Q: A glycine, with no side chain to fill its space, sits partway along a helix at this site. The target is a cysteine-rich secretory protein family protein from Salinimicrobium, possibly just one domain, and the binder is a nanobody, numbered sequentially.

Target: MACSEDAIEEDSFLPPVSEYSLLEVELLGLVNNYRKDHGMAELGRLQEISQQAQLHSLHMAGAKEICHHNFGSRLKALKEQVGAKAMGENVAQGYRTSEAFFKAWLNSPHHKKIMEEENTHFGISAIQAEDKTYVTLIFIRK

Starting binder: DVQLQESGGGLVQAGGSLRLSCAASGSIDDLLLIGWWRQAPGKEREFVARILNAAKIKLADSVKGRFTISIDSAENTLALQMNRLKPEDTAVYYCFAILNSMYWGQGTQVTVSS

Predicted complex (target, then binder):
Amino acid sequence: MACSEDAIEEDSFLPPVSEYSLLEVELLGLVNNYRKDHGMAELGRLQEISQQAQLHSLHMAGAKEICHHNFGSRLKALKEQVGAKAMGENVAQGYRTSEAFFKAWLNSPHHKKIMEEENTHFGISAIQAEDKTYVTLIFIRK
Amino acid sequence: DVQLQESGGGLVQAGGSLRLSCAASGSIDDLLLIGWWRQAPGKEREFVARILNAAKIKLADSVKGRFTISIDSAENTLALQMNRLKPEDTAVYYCFAILNSMYWGQGTQVTVSS
């Protein structure tokens, strides 16, 4: 490995996408439990989707607000990388637990619809900046 | 689907030890999270210990220093070594995992007598 093992905790401001945080893992599980409980297909994970989510969560954290800016660029990247045909995206900020983020999306008709759409894969990134966590959850249909 | 099966529960006197095991149907190293939760009679299910990304261990404050959690990749099992058991540790212990969905085992009873 090019990087020193001694710098693991201090080296990158972000872990590799394949190392999900607890909040990320729980949110993915909650969404799939919801989908299964309501007769919808379980979604698989793709690292490429989480990489796009990470770029967007970084953007929102830098801007200190949630948005869907560059949605088209993310879709274009996923079409090229993994053959995505459609994409949905939920964003949120400021909650402390996976349950709180999930309930916020369930209580919003728009975000709930995105979690219920016909999709095949998802990915996530939650970035903590100062006192807030910014989350991007992306769904695709391949 | 991931199937989880607990074993190793039983009756033990306070101060004693037990080792719980959880067998998984798929490769345990592919799970994003695997761990133990417990539920005492009349109480809500509570966190005991978990391993995140096959590496990051967390234990509940109430069991730190007494319980150890580990993965045996060769046996494809999760273990919970419980030492210096107290009557307050009496509960049904559940194996829990996240791959793409959340999965629970059926539970194993641990009873600690004074």
């Amino acid at each position: 490995m090019a990087c020193s093992e001694d710098a693991i905790e201090e080296d990158s401001f972000l872990p590799p996408v394949s190392e999900y945080s607890l909040l990320e893992v729980e949110l993915l599980g909650l969404v799939n439990n919801y989908r299964k409980d309501h007769g919808m297909a379980e979604l698989g994970r793709l690292q490429e989707i989480s990489q796009q989510a990470q770029l967007h969560s970084l953007h929102m954290a830098g801007a200190k607000e949630i948005c869907h800016h560059n949605f088209g660029s993310r879709l274009k990247a996923l079409k090229e990388q993994v053959g995505a045909k459609a994409m949905g995206e939920n964003v949120a900020q400021g909650y402390r637990t996976s349950e709180a983020f999930f309930k916020a999306w369930l209580n919003s008709p728009h975000h709930k619809k995105i979690m219920e759409e016909e999709n095949t894969h998802f990915g996530i990134s939650a970035i903590q900046a100062e006192d807030k966590t910014y989350v991007t959850l992306i769904f695709i249909r391949k | 689907d991931v199937q989880l099966q607990e074993s190793g529960g039983g009756l033990v006197q306070a101060g004693g030890s037990l080792r719980l095991s959880c067998a998984a149907s798929g490769s345990i190293d592919d799970l994003l999270l695997i761990g133990w939760w417990r539920q005492a009679p009349g109480k809500e299910r509570e966190f005991v210990a978990r391993i995140l990304n096959a590496a990051k261990i967390k234990l509940a404050d109430s069991v730190k220093g007494r319980f150890t959690i580990s993965i045996d990749s060769a046996e494809n099992t999760l273990a919970l070594q419980m030492n210096r058991l107290k009557p307050e540790d009496t509960a049904v212990y559940y194996c829990f995992a996240i791959l793409n969905s959340m999965y629970w085992g059926q539970g194993t009873q641990v009873t600690v007598s004074s």

How do they meet?

A: The binder's CDR3 covers that glycine, the target's Gly29, and reaches the loop bearing Glu42 and Arg45. CDR1 and CDR2 lie around the target's Tyr20, Leu22 and Val25. All structures and outcomes here are computed, with no affinity measured.

Q: Would N53Q, L99E and N100K together hurt the binder's grip?

A: No, they are predicted to improve it, and this variant becomes the baseline. In CDR2, the longer Gln53 keeps a hydrogen bond to the target's Tyr20 backbone and adds one to Ser18's. In CDR3, Glu99 and Lys100 retain backbone bonds to the target's Arg45 and Asn32 respectively, though position 100 loses its bond to Arg45. The new charges may complement the target's Arg45 and Glu42, but no edit can be credited alone.

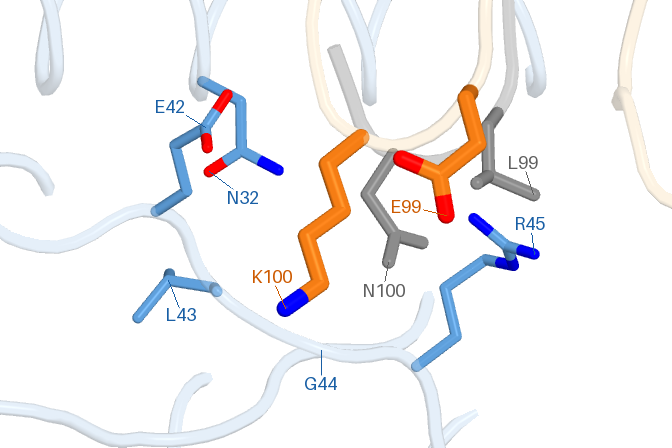
N100K and L99E by the target's Asn32, Glu42 and Arg45, with old side chains gray, new ones orange and target residues blue. These views use one predicted model apiece and draw its polar contacts as dashes; the text counts only contacts that most of the models share.

Q: Is L32W, in CDR1, expected to increase affinity?

A: No, a decrease is expected, so Leu32 stays. Tryptophan keeps leucine's contacts with the target's Tyr20, Val25 and Arg45 and adds Leu28. Despite some gains elsewhere, the binder's Leu52 leaves the target's Val25, and Gln53 loses its bond to Tyr20. The bulky ring may nudge CDR2 out of place.

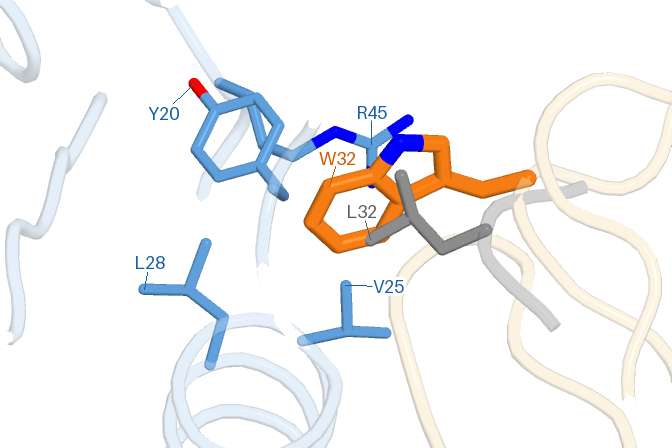
L32W beside the target's Tyr20, Val25, Leu28 and Arg45.

Q: Good or bad for binding: M102Q?

A: Very bad, by prediction, and the baseline stands. The binder's Met102 lies against the target's Glu26, Gly29, Leu30 and Asn33; with glutamine, no reliable pose emerges. The two are similar in length, so the likely trouble is burying a polar amide against the glycine and leucine.

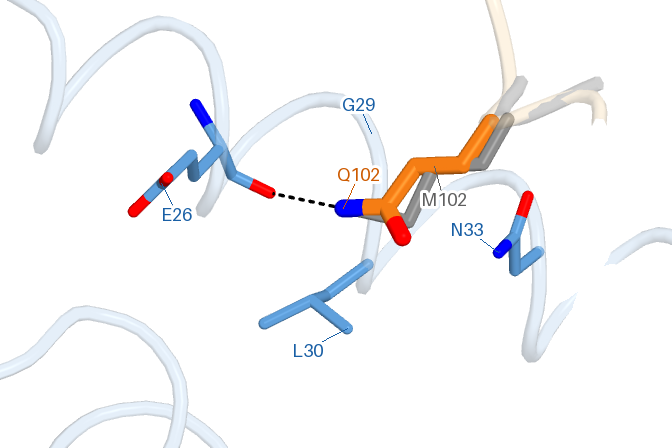
M102Q beside the target's Glu26, Gly29, Leu30 and Asn33.

Q: How do L52W, Q53E and Y103S look for binding?

A: Poor: predicted binding deteriorates sharply, and none is kept. The variant has no convincing placement. Tryptophan may crowd the target's Leu22 and Val25, glutamate brings negative charge beside its Glu19, and serine removes the tyrosine that bonds to its Glu42. Any could be responsible.

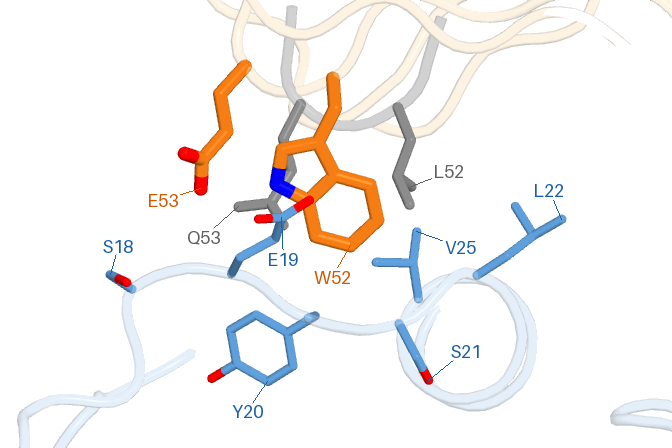
L52W and Q53E near the target's Ser18, Glu19, Tyr20, Leu22 and Val25.

Q: How do Q53H and S101I alter the interaction?

A: It is greatly diminished in the model, so both are dropped. The binder's Ser101 rests on the target's Asn32 and hydrogen-bonds to Glu42, a bond isoleucine's side chain cannot make. Histidine may also miss the backbone that Gln53 reaches. With the pose uncertain, these remain inferences.

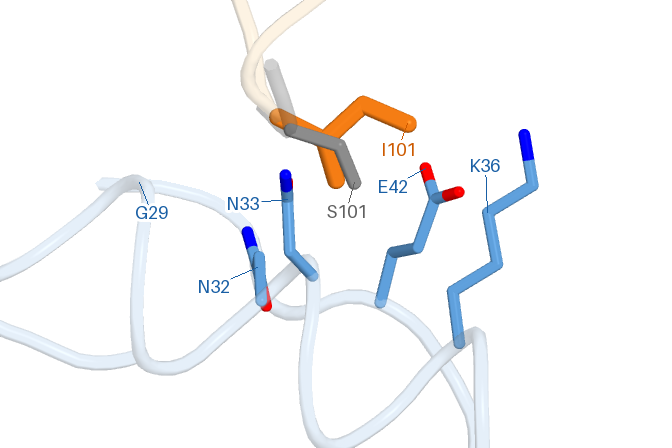
S101I among the target's Asn32, Asn33, Lys36 and Glu42.

Q: Would L32I with E99Y weaken the grip?

A: Yes, severely, the predictions say, and the baseline holds. No dependable complex forms. Isoleucine branches closer to the backbone than leucine and may sit badly against the target's Tyr20 and Val25, while tyrosine replaces a negative charge near its Arg45 with a large ring.

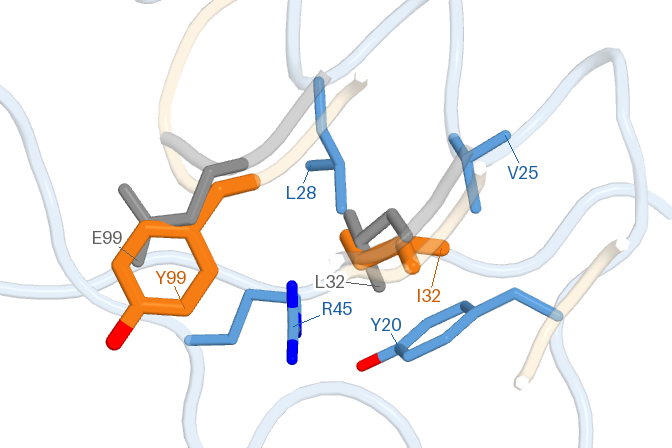
L32I and E99Y near the target's Tyr20, Val25 and Arg45.

Q: Are L33Y and M102F expected to raise affinity?

A: Yes, an increase is expected, and both join the baseline. CDR1's Leu33 only grazes the target's Leu22 and Val25, whereas Tyr33 settles against Leu22. Phe102 keeps the target's Gly29, Leu30 and Asn33, giving up Glu26 and a backbone bond to Asn33. A flat ring plausibly suits the space over a glycine, though either edit could supply the gain. The target's Lys36 also trades a salt bridge with the binder's Asp1 for a hydrogen bond with Ser101.

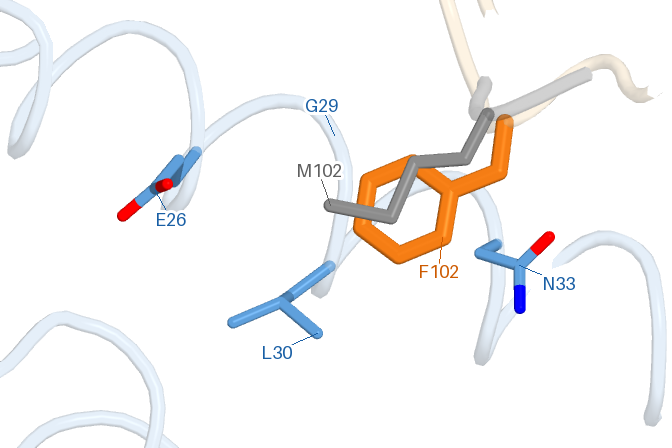
M102F beside the target's Glu26, Gly29, Leu30 and Asn33.

Q: Are I98V, K100G and F102Q good or bad for binding?

A: Very bad, as computed, so all are discarded. No credible pose remains. Valine shortens the side chain touching the target's Val25 and Glu26, and glycine removes the one lying on its Glu42. Gln102, already damaging alone, might suffice to explain this.

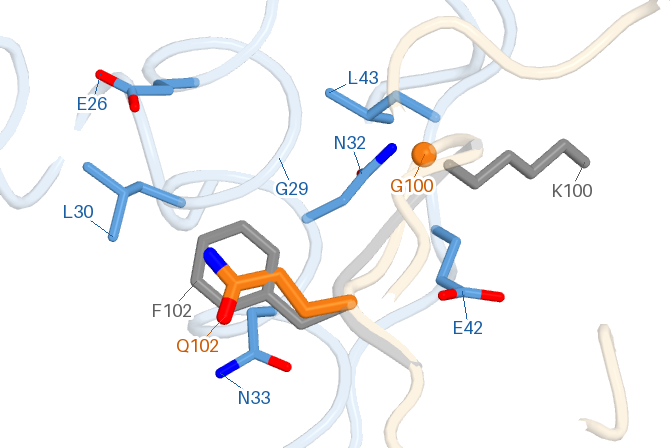
F102Q and K100G, laid onto the earlier design's pose, near the target's Gly29, Leu30, Asn32 and Glu42.

Q: How does L52P look for binding?

A: Very poor in the prediction, and Leu52 stays. Leucine covers the target's hydrophobic Leu22 and Val25, while the proline variant finds no settled position. Proline has less reach and constrains the backbone, so it may both lose that packing and distort CDR2.

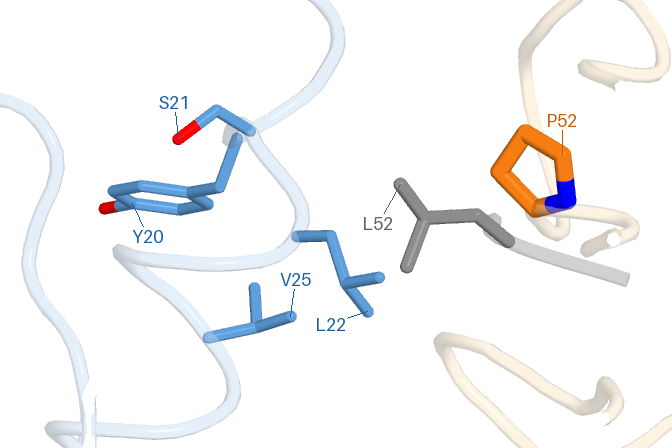
L52P beside the target's Leu22 and Val25.

Q: What do L52V and Y103R do to the interaction?

A: They are predicted to diminish it greatly, and neither is retained. The complex cannot be modelled reliably. Valine may be too short to span the target's Leu22 and Val25. The binder's Tyr103 now only brushes the target's Lys36 and Glu42, so arginine there could meet either repulsion or attraction.

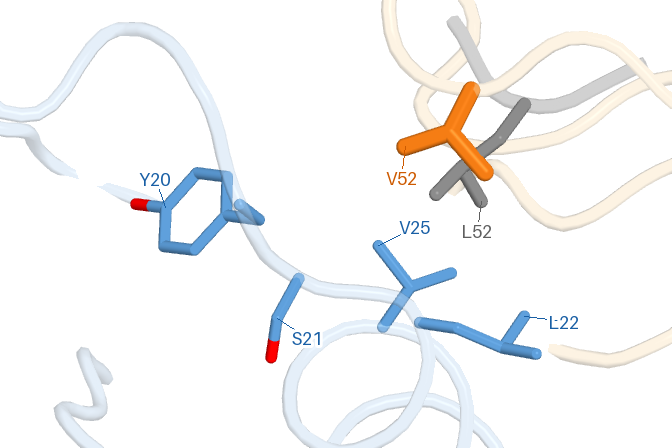
L52V beside the target's Leu22 and Val25.

Q: Would L52W with K100W hurt the grip?

A: Yes, modelled binding falls steeply, leaving the baseline unchanged. No trustworthy arrangement appears. Large rings replace a leucine fitted against the target's Leu22 and Val25 and a flexible lysine beside its Glu42. Crowding at either place is plausible.

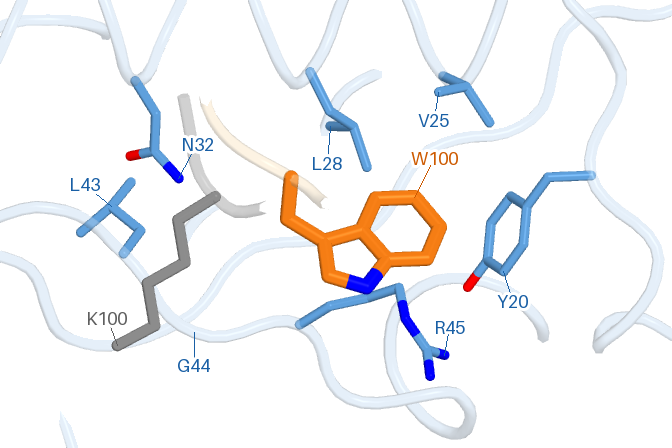
K100W near the target's Asn32, Leu43 and Arg45.

Q: Should Y33M, L52I and K100T increase affinity?

A: No, a large decrease is expected, and they are set aside. The binder's placement becomes doubtful. Two edits reshape the packing on the target's Leu22, and threonine removes the positive charge near its Glu42. Isoleucine is as hydrophobic as leucine, so shape may matter at 52, but this variant cannot isolate that.

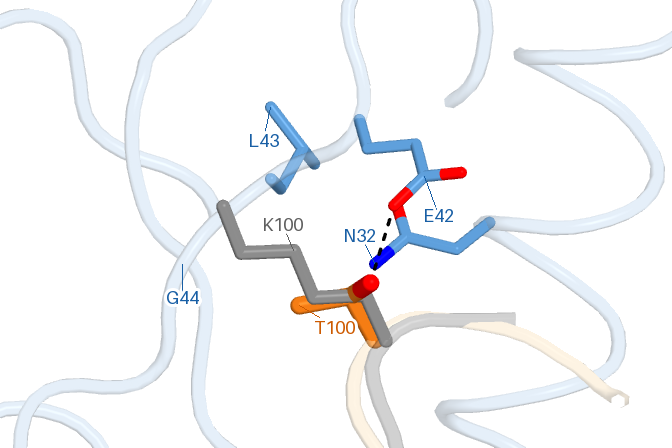
K100T near the target's Asn32, Glu42 and Leu43.

Q: Good or bad for binding: E99L, K100N and F102Q?

A: Very bad, computationally, with no clear pose, so the baseline remains. Leucine gives up the salt bridge that the binder's Glu99 now makes with the target's Arg45. Still, Leu99 and Asn100 both belong to the starting design, which does dock, so suspicion falls mainly on Gln102 over the target's Gly29 and Leu30.

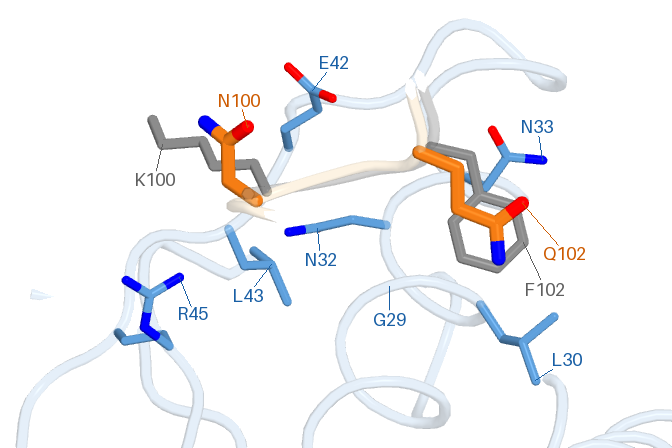
K100N and F102Q, laid onto the earlier design's pose, near the target's Gly29, Leu30, Asn32 and Glu42.

Q: How do R50Q, F102V and Y103Q look?

A: Poor: predicted binding drops heavily, and none carries forward. The docking is unresolved. The binder's Arg50 and Tyr103 make only glancing contacts, while Phe102 covers the target's Gly29, Leu30 and Asn33. Valine, though hydrophobic, is probably too small for that job, but the other edits may contribute.

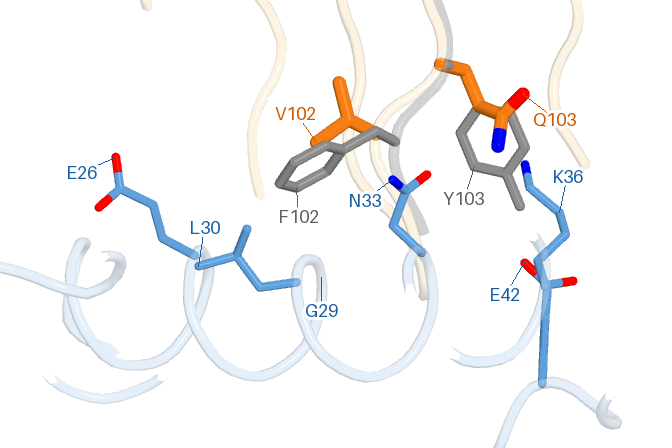
F102V and Y103Q, laid onto the earlier design's pose, near the target's Gly29, Leu30, Lys36 and Glu42.

Q: How do Q53E and S101T change the interaction?

A: It is much diminished in the prediction, and both are rejected. No firm pose is found. Glutamate lacks the side-chain donor that glutamine can offer the target's Ser18 and Tyr20 backbone. Threonine keeps serine's hydroxyl, which bonds to the target's Lys36 and Glu42, but its extra methyl may crowd Asn32 and Asn33.

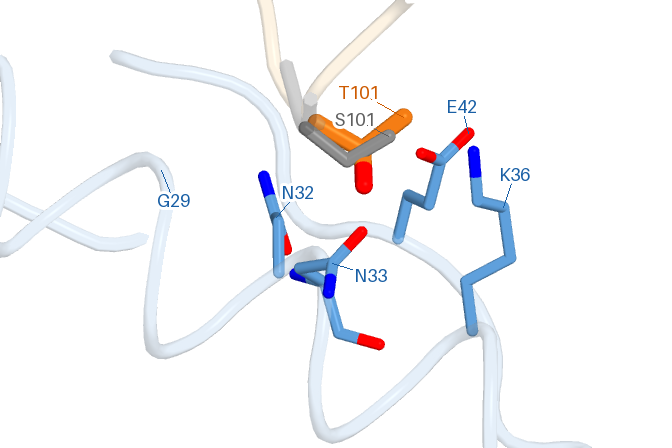
S101T, laid onto the earlier design's pose, among the target's Asn32, Asn33, Lys36 and Glu42.

Q: Would K58S, in CDR2, hurt the grip?

A: No, it is predicted to improve it, and becomes the baseline. Neither lysine nor serine touches the target consistently, so direct contacts do not explain this. Elsewhere, the binder's Tyr33 gains the target's Val25, Arg50 settles on Leu22, and the Phe102 backbone bonds to Lys36, suggesting an indirect adjustment.

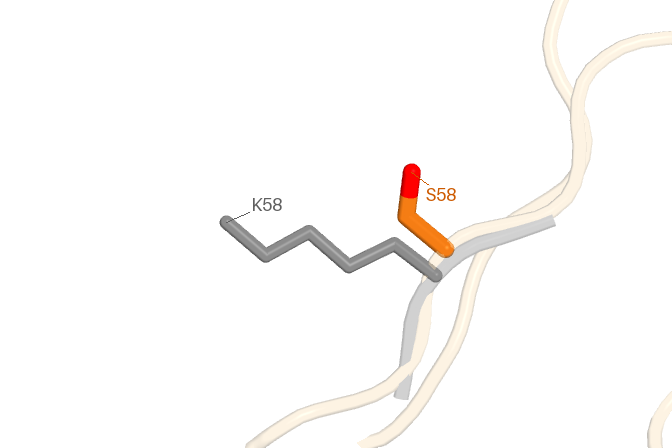
K58S, with no target residue close enough to be drawn.

Q: Which design is best overall?

A: The one carrying L33Y, N53Q, K58S, L99E, N100K and M102F. It has a confident modelled interface and is predicted to bind far better than the start.

Final binder: DVQLQESGGGLVQAGGSLRLSCAASGSIDDLLYIGWWRQAPGKEREFVARILQAAKISLADSVKGRFTISIDSAENTLALQMNRLKPEDTAVYYCFAIEKSFYWGQGTQVTVSS

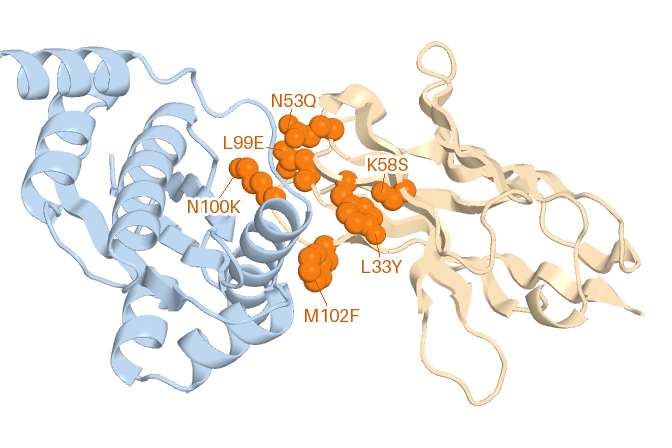
The final complex, target pale blue and binder pale orange, with side chains that differ from the start as orange spheres.

Q: What does this target want from a binder?

A: The predictions favor a sizeable nonpolar side chain at binder position 102, phenylalanine or methionine, over the target's Gly29 and Leu30. They also favor hydrophobic cover for the target's Leu22 and Val25, supplied by the binder's Leu32, Tyr33, Leu52 and Ile98.

Around that core, the favored binder has Gln53 bonding to the target's backbone, a small Ser101 between the target's Lys36 and Glu42, and Glu99 and Lys100 making backbone bonds to the target's Arg45 and Asn32. Serine is preferred to lysine at 58, away from the interface.

The clearest things to avoid are glutamine at 102, proline at 52 and tryptophan at 32. Other replacements at 52, glutamate at 53 and branched residues at 101 also fare badly in the predictions, though only alongside other edits.